Client: Which surface of the target, 8-oxo-dGTP diphosphatase from an Omnitrophica bacterium, does my nanobody cover?

Target: MKSATAGVIWDQDQVLIAKRRKDEYWEFPGGKIEPGESAQECLIREIREELSISIRIEEYLARIQGRFRGRDMDLHAFHAVWVAGDLDLSVHTEVRRIDPLELPQYRFIHEDREIVKIIKP

Starting nanobody: QVQLQESGGGLVQAGGSLRLSCAVSGSNFRILTVDWYRQAPGKQRELVASLVGSGSALYADSVKGRFTITRDNAKNTVYLQMNSLKPEDTAVYYCHAQAISRDDPNATYFYWGQGTQVTVSS

Predicted structure:
Amino acid sequence: MKSATAGVIWDQDQVLIAKRRKDEYWEFPGGKIEPGESAQECLIREIREELSISIRIEEYLARIQGRFRGRDMDLHAFHAVWVAGDLDLSVHTEVRRIDPLELPQYRFIHEDREIVKIIKP
Amino acid sequence: QVQLQESGGGLVQAGGSLRLSCAVSGSNFRILTVDWYRQAPGKQRELVASLVGSGSALYADSVKGRFTITRDNAKNTVYLQMNSLKPEDTAVYYCHAQAISRDDPNATYFYWGQGTQVTVSS
């Protein structure tokens, strides 16, 4: 089973969401966990690589498991805080800081819709 | 449990250099990041430099080009080389680590050193 991680990253009262280049759906940024890597290590590494920022992981949010388009999904989600750095995107076409009340206005990839349900006010 | 021991602070004239050290010790934890923060009197603590396990570094704008964070894995020590120091760099510098325990891999733990004073005179 391939596991992945996603970060619900806060800048004060706003959450970061990122638009994928591949299909232009929105996601909480993260990536696939590599062999020998914890989910937290993966998230910190992916965020540094993809967004060029430093985060502090505050809380494990959820483990989301299921099946989508014939593939097993195992997603570890975390609350994190943007500590430093200026956004410099390497893989996404756009990143937005949004009020969580705006989350329903965005079309998220399937697995991240479960995260939206958990964090939506 | 993780322990962090800073050293290398002191008094230096503007334009000078210092190297801070953060010795990291502990067992049953995996270190995610080792960072340097600083706090000047009357100000909030701010991130100065951050180093992830892969070696990628990030710096506050106020220190870019002057400060360098590095790691010596053999000594389990993280360094902050501070060049071209300014009076505005005067602060207590703290080493900080994010870590996870092998006993509770879903929880993230934060550790702070005691801090080391850096004073830059004009």

Consultant: It covers the target's helix face from Q40 to R48, the neighboring strand from I53 to I57, and a patch around A84. Numbering is sequential along each chain, with no antibody scheme. Every structure and binding effect here is computed from a prediction, not measured. The best design so far is our template.

Client: How does Q98→L stack up against the starting template?

Consultant: Behind it, as predicted. In CDR3, Q98 hydrogen-bonds to the backbone of target I55 and I57 and rests against R56. Leucine cannot make those bonds, which may be why the mutant has no reliable placement.

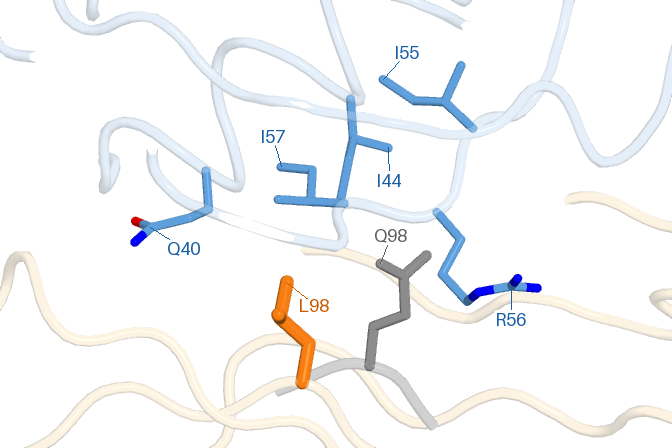
Q98→L near target I55, R56 and I57, with the old side chain gray, the new one orange and target residues blue. In every panel, a dashed line is a polar contact in that particular model; some don't hold up in repeat predictions, and the text doesn't count them.

Client: Is G53→S predicted to bind more strongly?

Consultant: Yes, far more strongly, and it becomes the template. This CDR2 glycine has no stable contact. Serine only grazes target E41, while the binder's S54 now packs against target R45. So light a touch hardly explains the gain; serine may steady the loop.

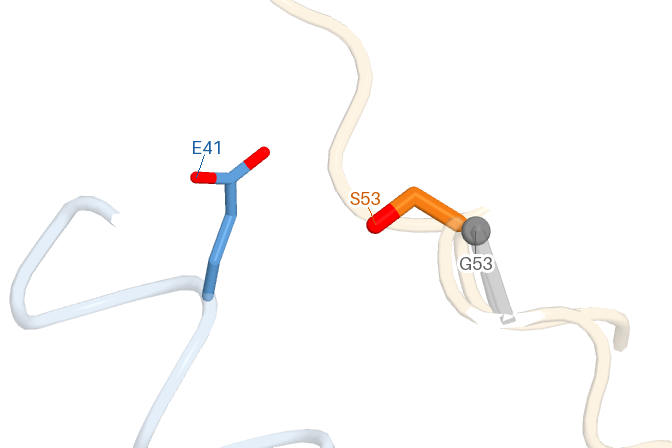
G53→S beside target E41.

Client: With I100→V as the only difference, would binding stay the same?

Consultant: No, it is expected to decrease. Both side chains sit against target Q40 from CDR3, but the binder's L58 loses touch with target G85. The smaller valine may fill the space less well.

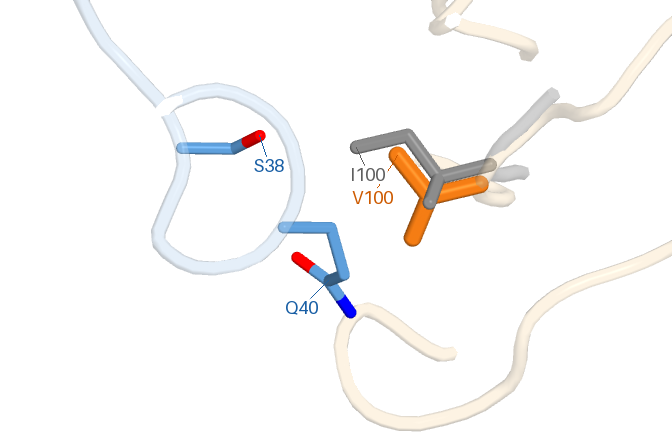
I100→V with target S38 and Q40.

Client: Is L32→K better, worse or equivalent?

Consultant: A far worse binder, by prediction. In CDR1, L32 lies against target Q40, E41 and I44. With lysine, the model finds no convincing complex. Burying a charge against I44 is probably costly, even with E41 nearby.

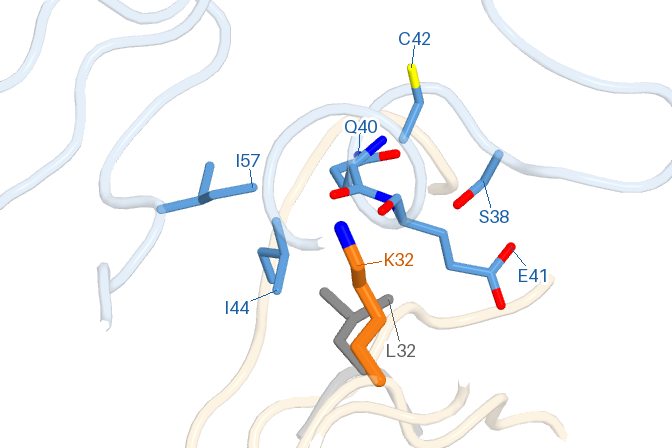
L32→K laid onto the earlier design's pose, near target Q40, E41 and I44.

Client: Where does V52→I stand against the template?

Consultant: Ahead in predicted binding, so it carries forward. From CDR2, valine reaches only target I44, whereas isoleucine also meets R45 and R48. Its extra carbon plausibly fits against the arginines' hydrocarbon stems. The binder's S53 also gains a hydrogen bond to target E41.

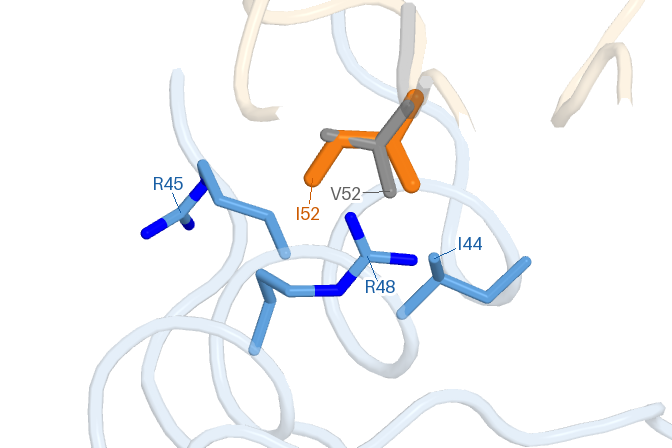
V52→I with target I44, R45 and R48.

Client: Does the model expect F110→D to bind more strongly?

Consultant: No, it appears comparable, so the template stays. In CDR3, F110 packs against target R56, and aspartate forms a salt bridge with it instead. The binder's L58 also picks up target S54. One interaction seems to compensate for the other.

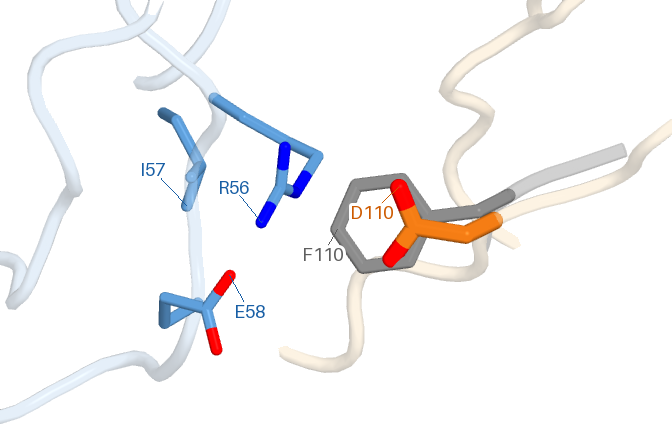
F110→D with target R56, I57 and E58.

Client: Would I100→L alone leave binding unchanged?

Consultant: Yes, about the same in the prediction, and it is not adopted. Leucine keeps the packing on target Q40, and the binder's T108 adds a hydrogen bond to the backbone of target I57. Taken with valine, this suggests size matters more than branching.

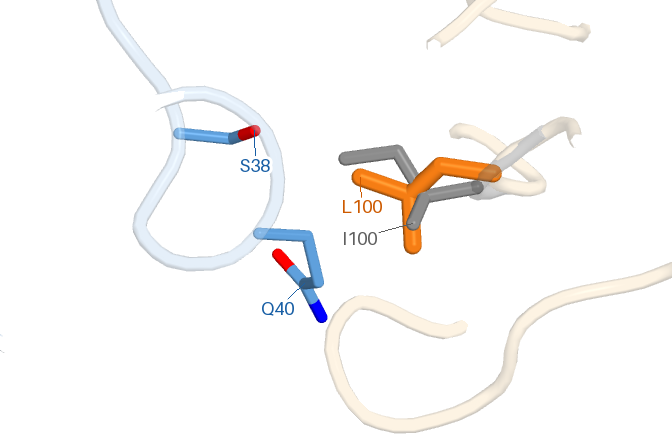
I100→L with target S38 and Q40.

Client: How would you evaluate L32→D?

Consultant: As a much worse predicted binder. The template's leucine covers target E41 and I44, and the mutant cannot be docked with confidence. Aspartate may be repelled by E41, but since both charges fare badly, the likelier common cause is lost hydrophobic packing.

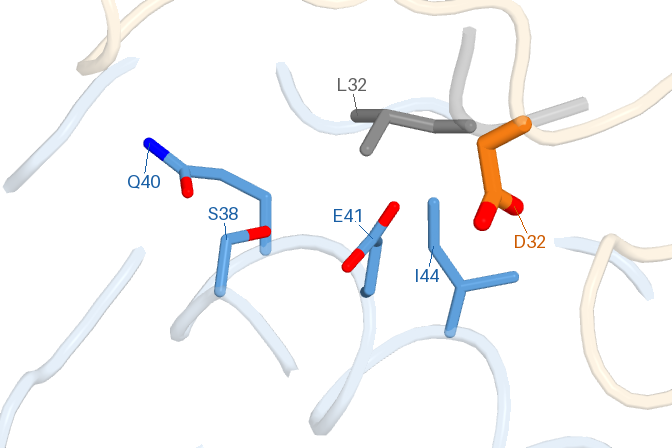
L32→D near target Q40, E41 and I44.

Client: How does F110→L compare with the template?

Consultant: It falls behind in the model. Leucine still packs on target R56, so the contacts do not explain the drop. Perhaps it offers the arginine neither an aromatic face nor a polar partner.

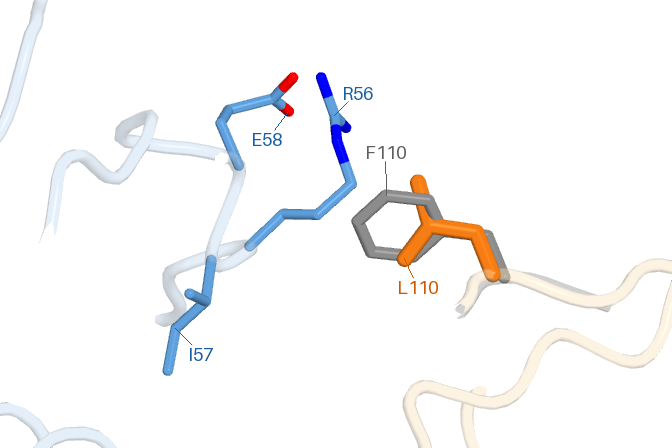
F110→L with target R56, I57 and E58.

Client: Is stronger binding predicted for R30→H?

Consultant: No, it looks comparable, and arginine stays. In CDR1, R30 forms a salt bridge with target E41 and a hydrogen bond to the G36 backbone. Histidine holds no lasting contact, though the binder's L58 gains target S54. R30's bonds may be too exposed to water to contribute much.

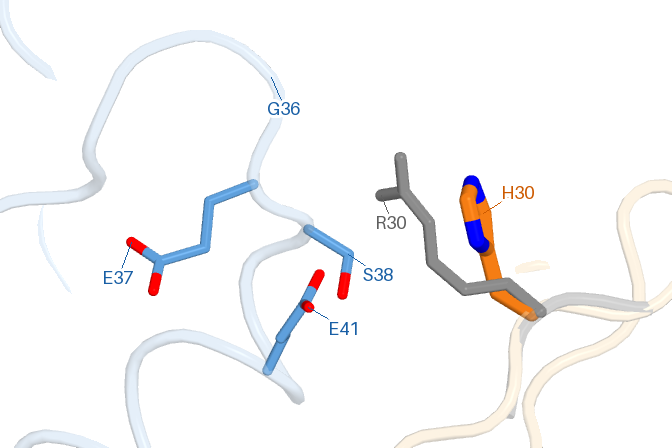
R30→H near target G36 and E41.

Client: If only S56→D differs, does binding hold steady?

Consultant: Yes, the computed binding is about the same, so serine remains. This CDR2 position keeps its backbone hydrogen bond to target R48, and aspartate adds a salt bridge to it. The binder's L58 loses target G85, which may offset any benefit.

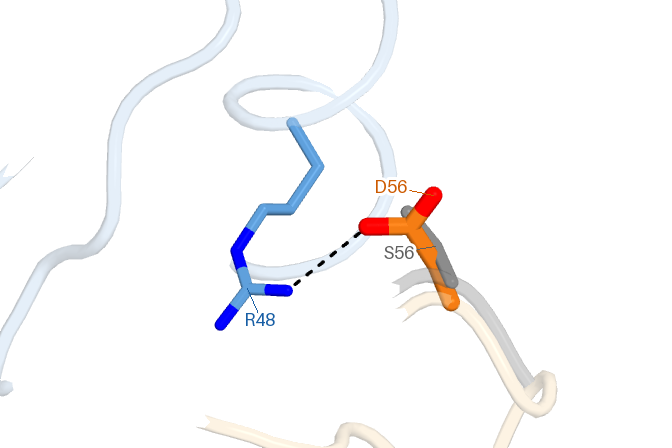
S56→D beside target R48.

Client: What is the verdict on F110→K?

Consultant: A better predicted binder, and the new template. Lysine preserves phenylalanine's packing on target R56 and adds a hydrogen bond to the I57 backbone. Despite sharing the arginine's charge, it seems to suit the site, with a long stem to pack and an amino tip to bond.

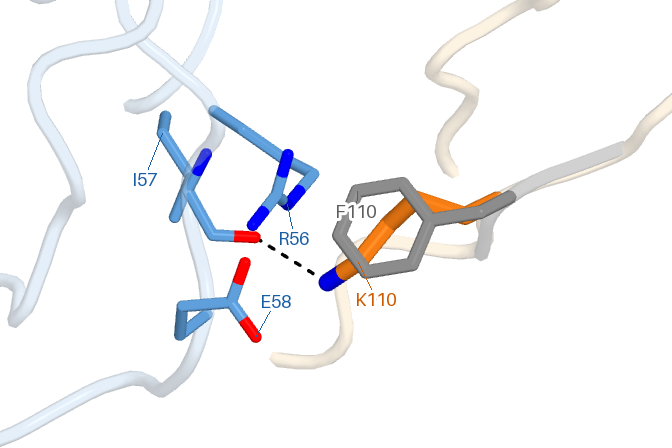
F110→K with target R56, I57 and E58.

Client: Where does N106→G land relative to the template?

Consultant: Roughly level in the prediction, so it is set aside. In CDR3, N106 leans on target Y60, while glycine just brushes Y60 and Q40. That packing appears dispensable.

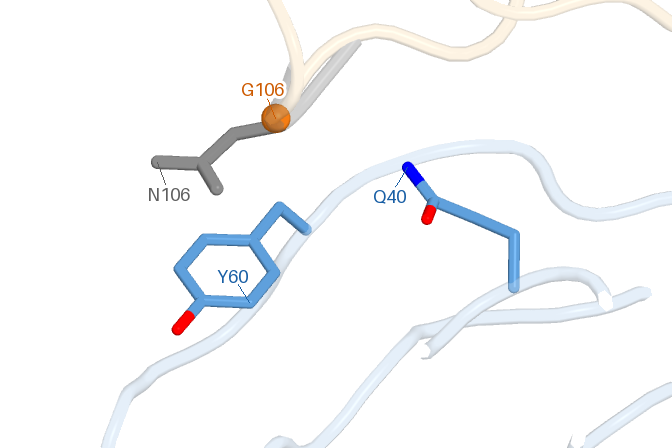
N106→G with target Q40 and Y60.

Client: Is R102→L expected to bind more tightly?

Consultant: No, it appears similar, and the template is unchanged. Neither side chain at this CDR3 position keeps in contact with the target, which probably explains the indifference. Elsewhere, the binder's R30 gains packing on target E41.

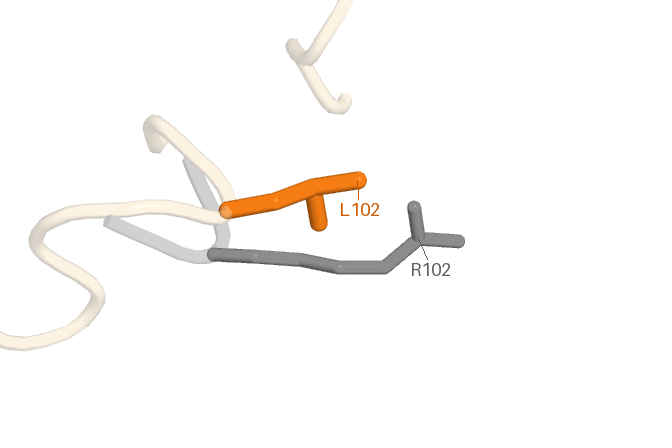
R102→L, with no target residue close enough to be drawn.

Client: Would binding be the same with Q98→R?

Consultant: No, it is predicted to fall sharply. Glutamine's bonds to the backbone of target I55 and I57 give way to an uncertain binding arrangement. Arginine can donate hydrogen bonds, but it is longer and brings positive charge near target R56. With leucine also losing, the site seems to need glutamine's particular reach and polarity.

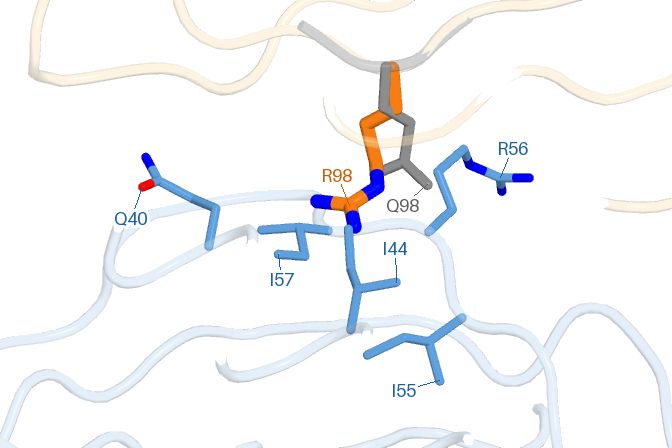
Q98→R laid onto the earlier design's pose, near target I55, R56 and I57.

Client: Is S50→H a better, worse or equivalent binder?

Consultant: Far worse, as modelled. In CDR2, S50 hydrogen-bonds to target R48 through both backbone and side chain. Histidine instead bonds to and packs on target S54. The binder's Y37, I52 and S53 lose contacts with target V83, R45 and E41, respectively. New contacts from the binder's R30, Y37 and S56 do not compensate, so the bulky ring probably shifts the whole fit.

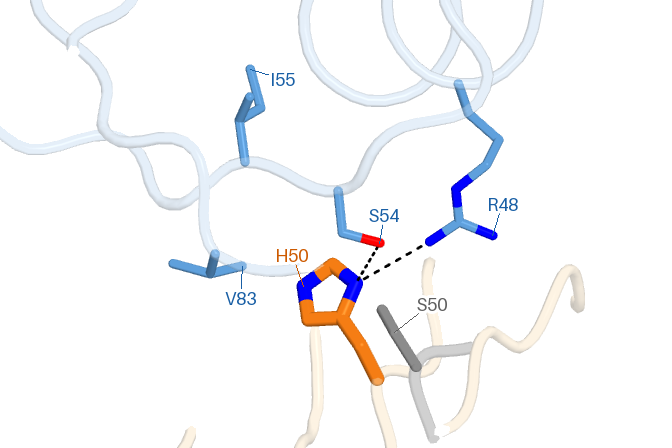
S50→H with target R48, S54, I55 and V83.

Client: Which design is best overall?

Consultant: The one combining G53→S, V52→I and F110→K. It has a confidently modelled interface and is predicted to bind far better than the start.

Final nanobody: QVQLQESGGGLVQAGGSLRLSCAVSGSNFRILTVDWYRQAPGKQRELVASLISSGSALYADSVKGRFTITRDNAKNTVYLQMNSLKPEDTAVYYCHAQAISRDDPNATYKYWGQGTQVTVSS

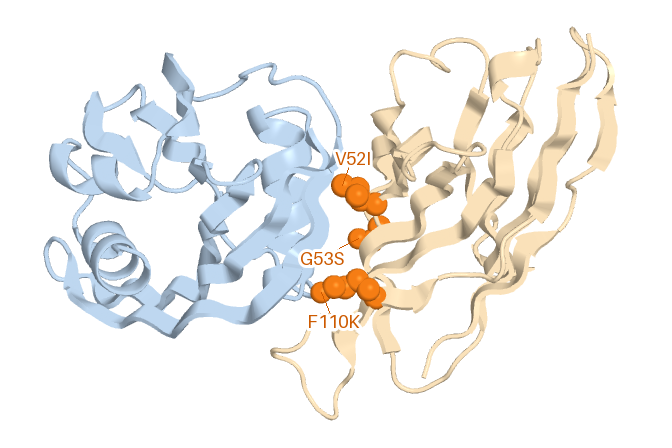
The final complex, with the target pale blue, the binder pale orange and side chains differing from the start as orange spheres.

Client: What does this target want from a binder?

Consultant: On the helix, the predictions favor hydrophobic cover of target I44 by binder L32 and I52, a small serine at binder 50 to engage target R48, and serine over glycine at binder 53, beside target E41. Against target Q40, binder 100 prefers isoleucine or leucine. Along the strand, they favor binder Q98 and K110, which pack on target R56 while bonding to exposed backbone.

They argue against charge at binder 32, bulk at 50, leucine or arginine at 98, valine at 100 and leucine at 110. Binder positions 30, 56, 102 and 106 tolerate the substitutions tried, and added salt bridges to target R48 or R56 bring no predicted gain.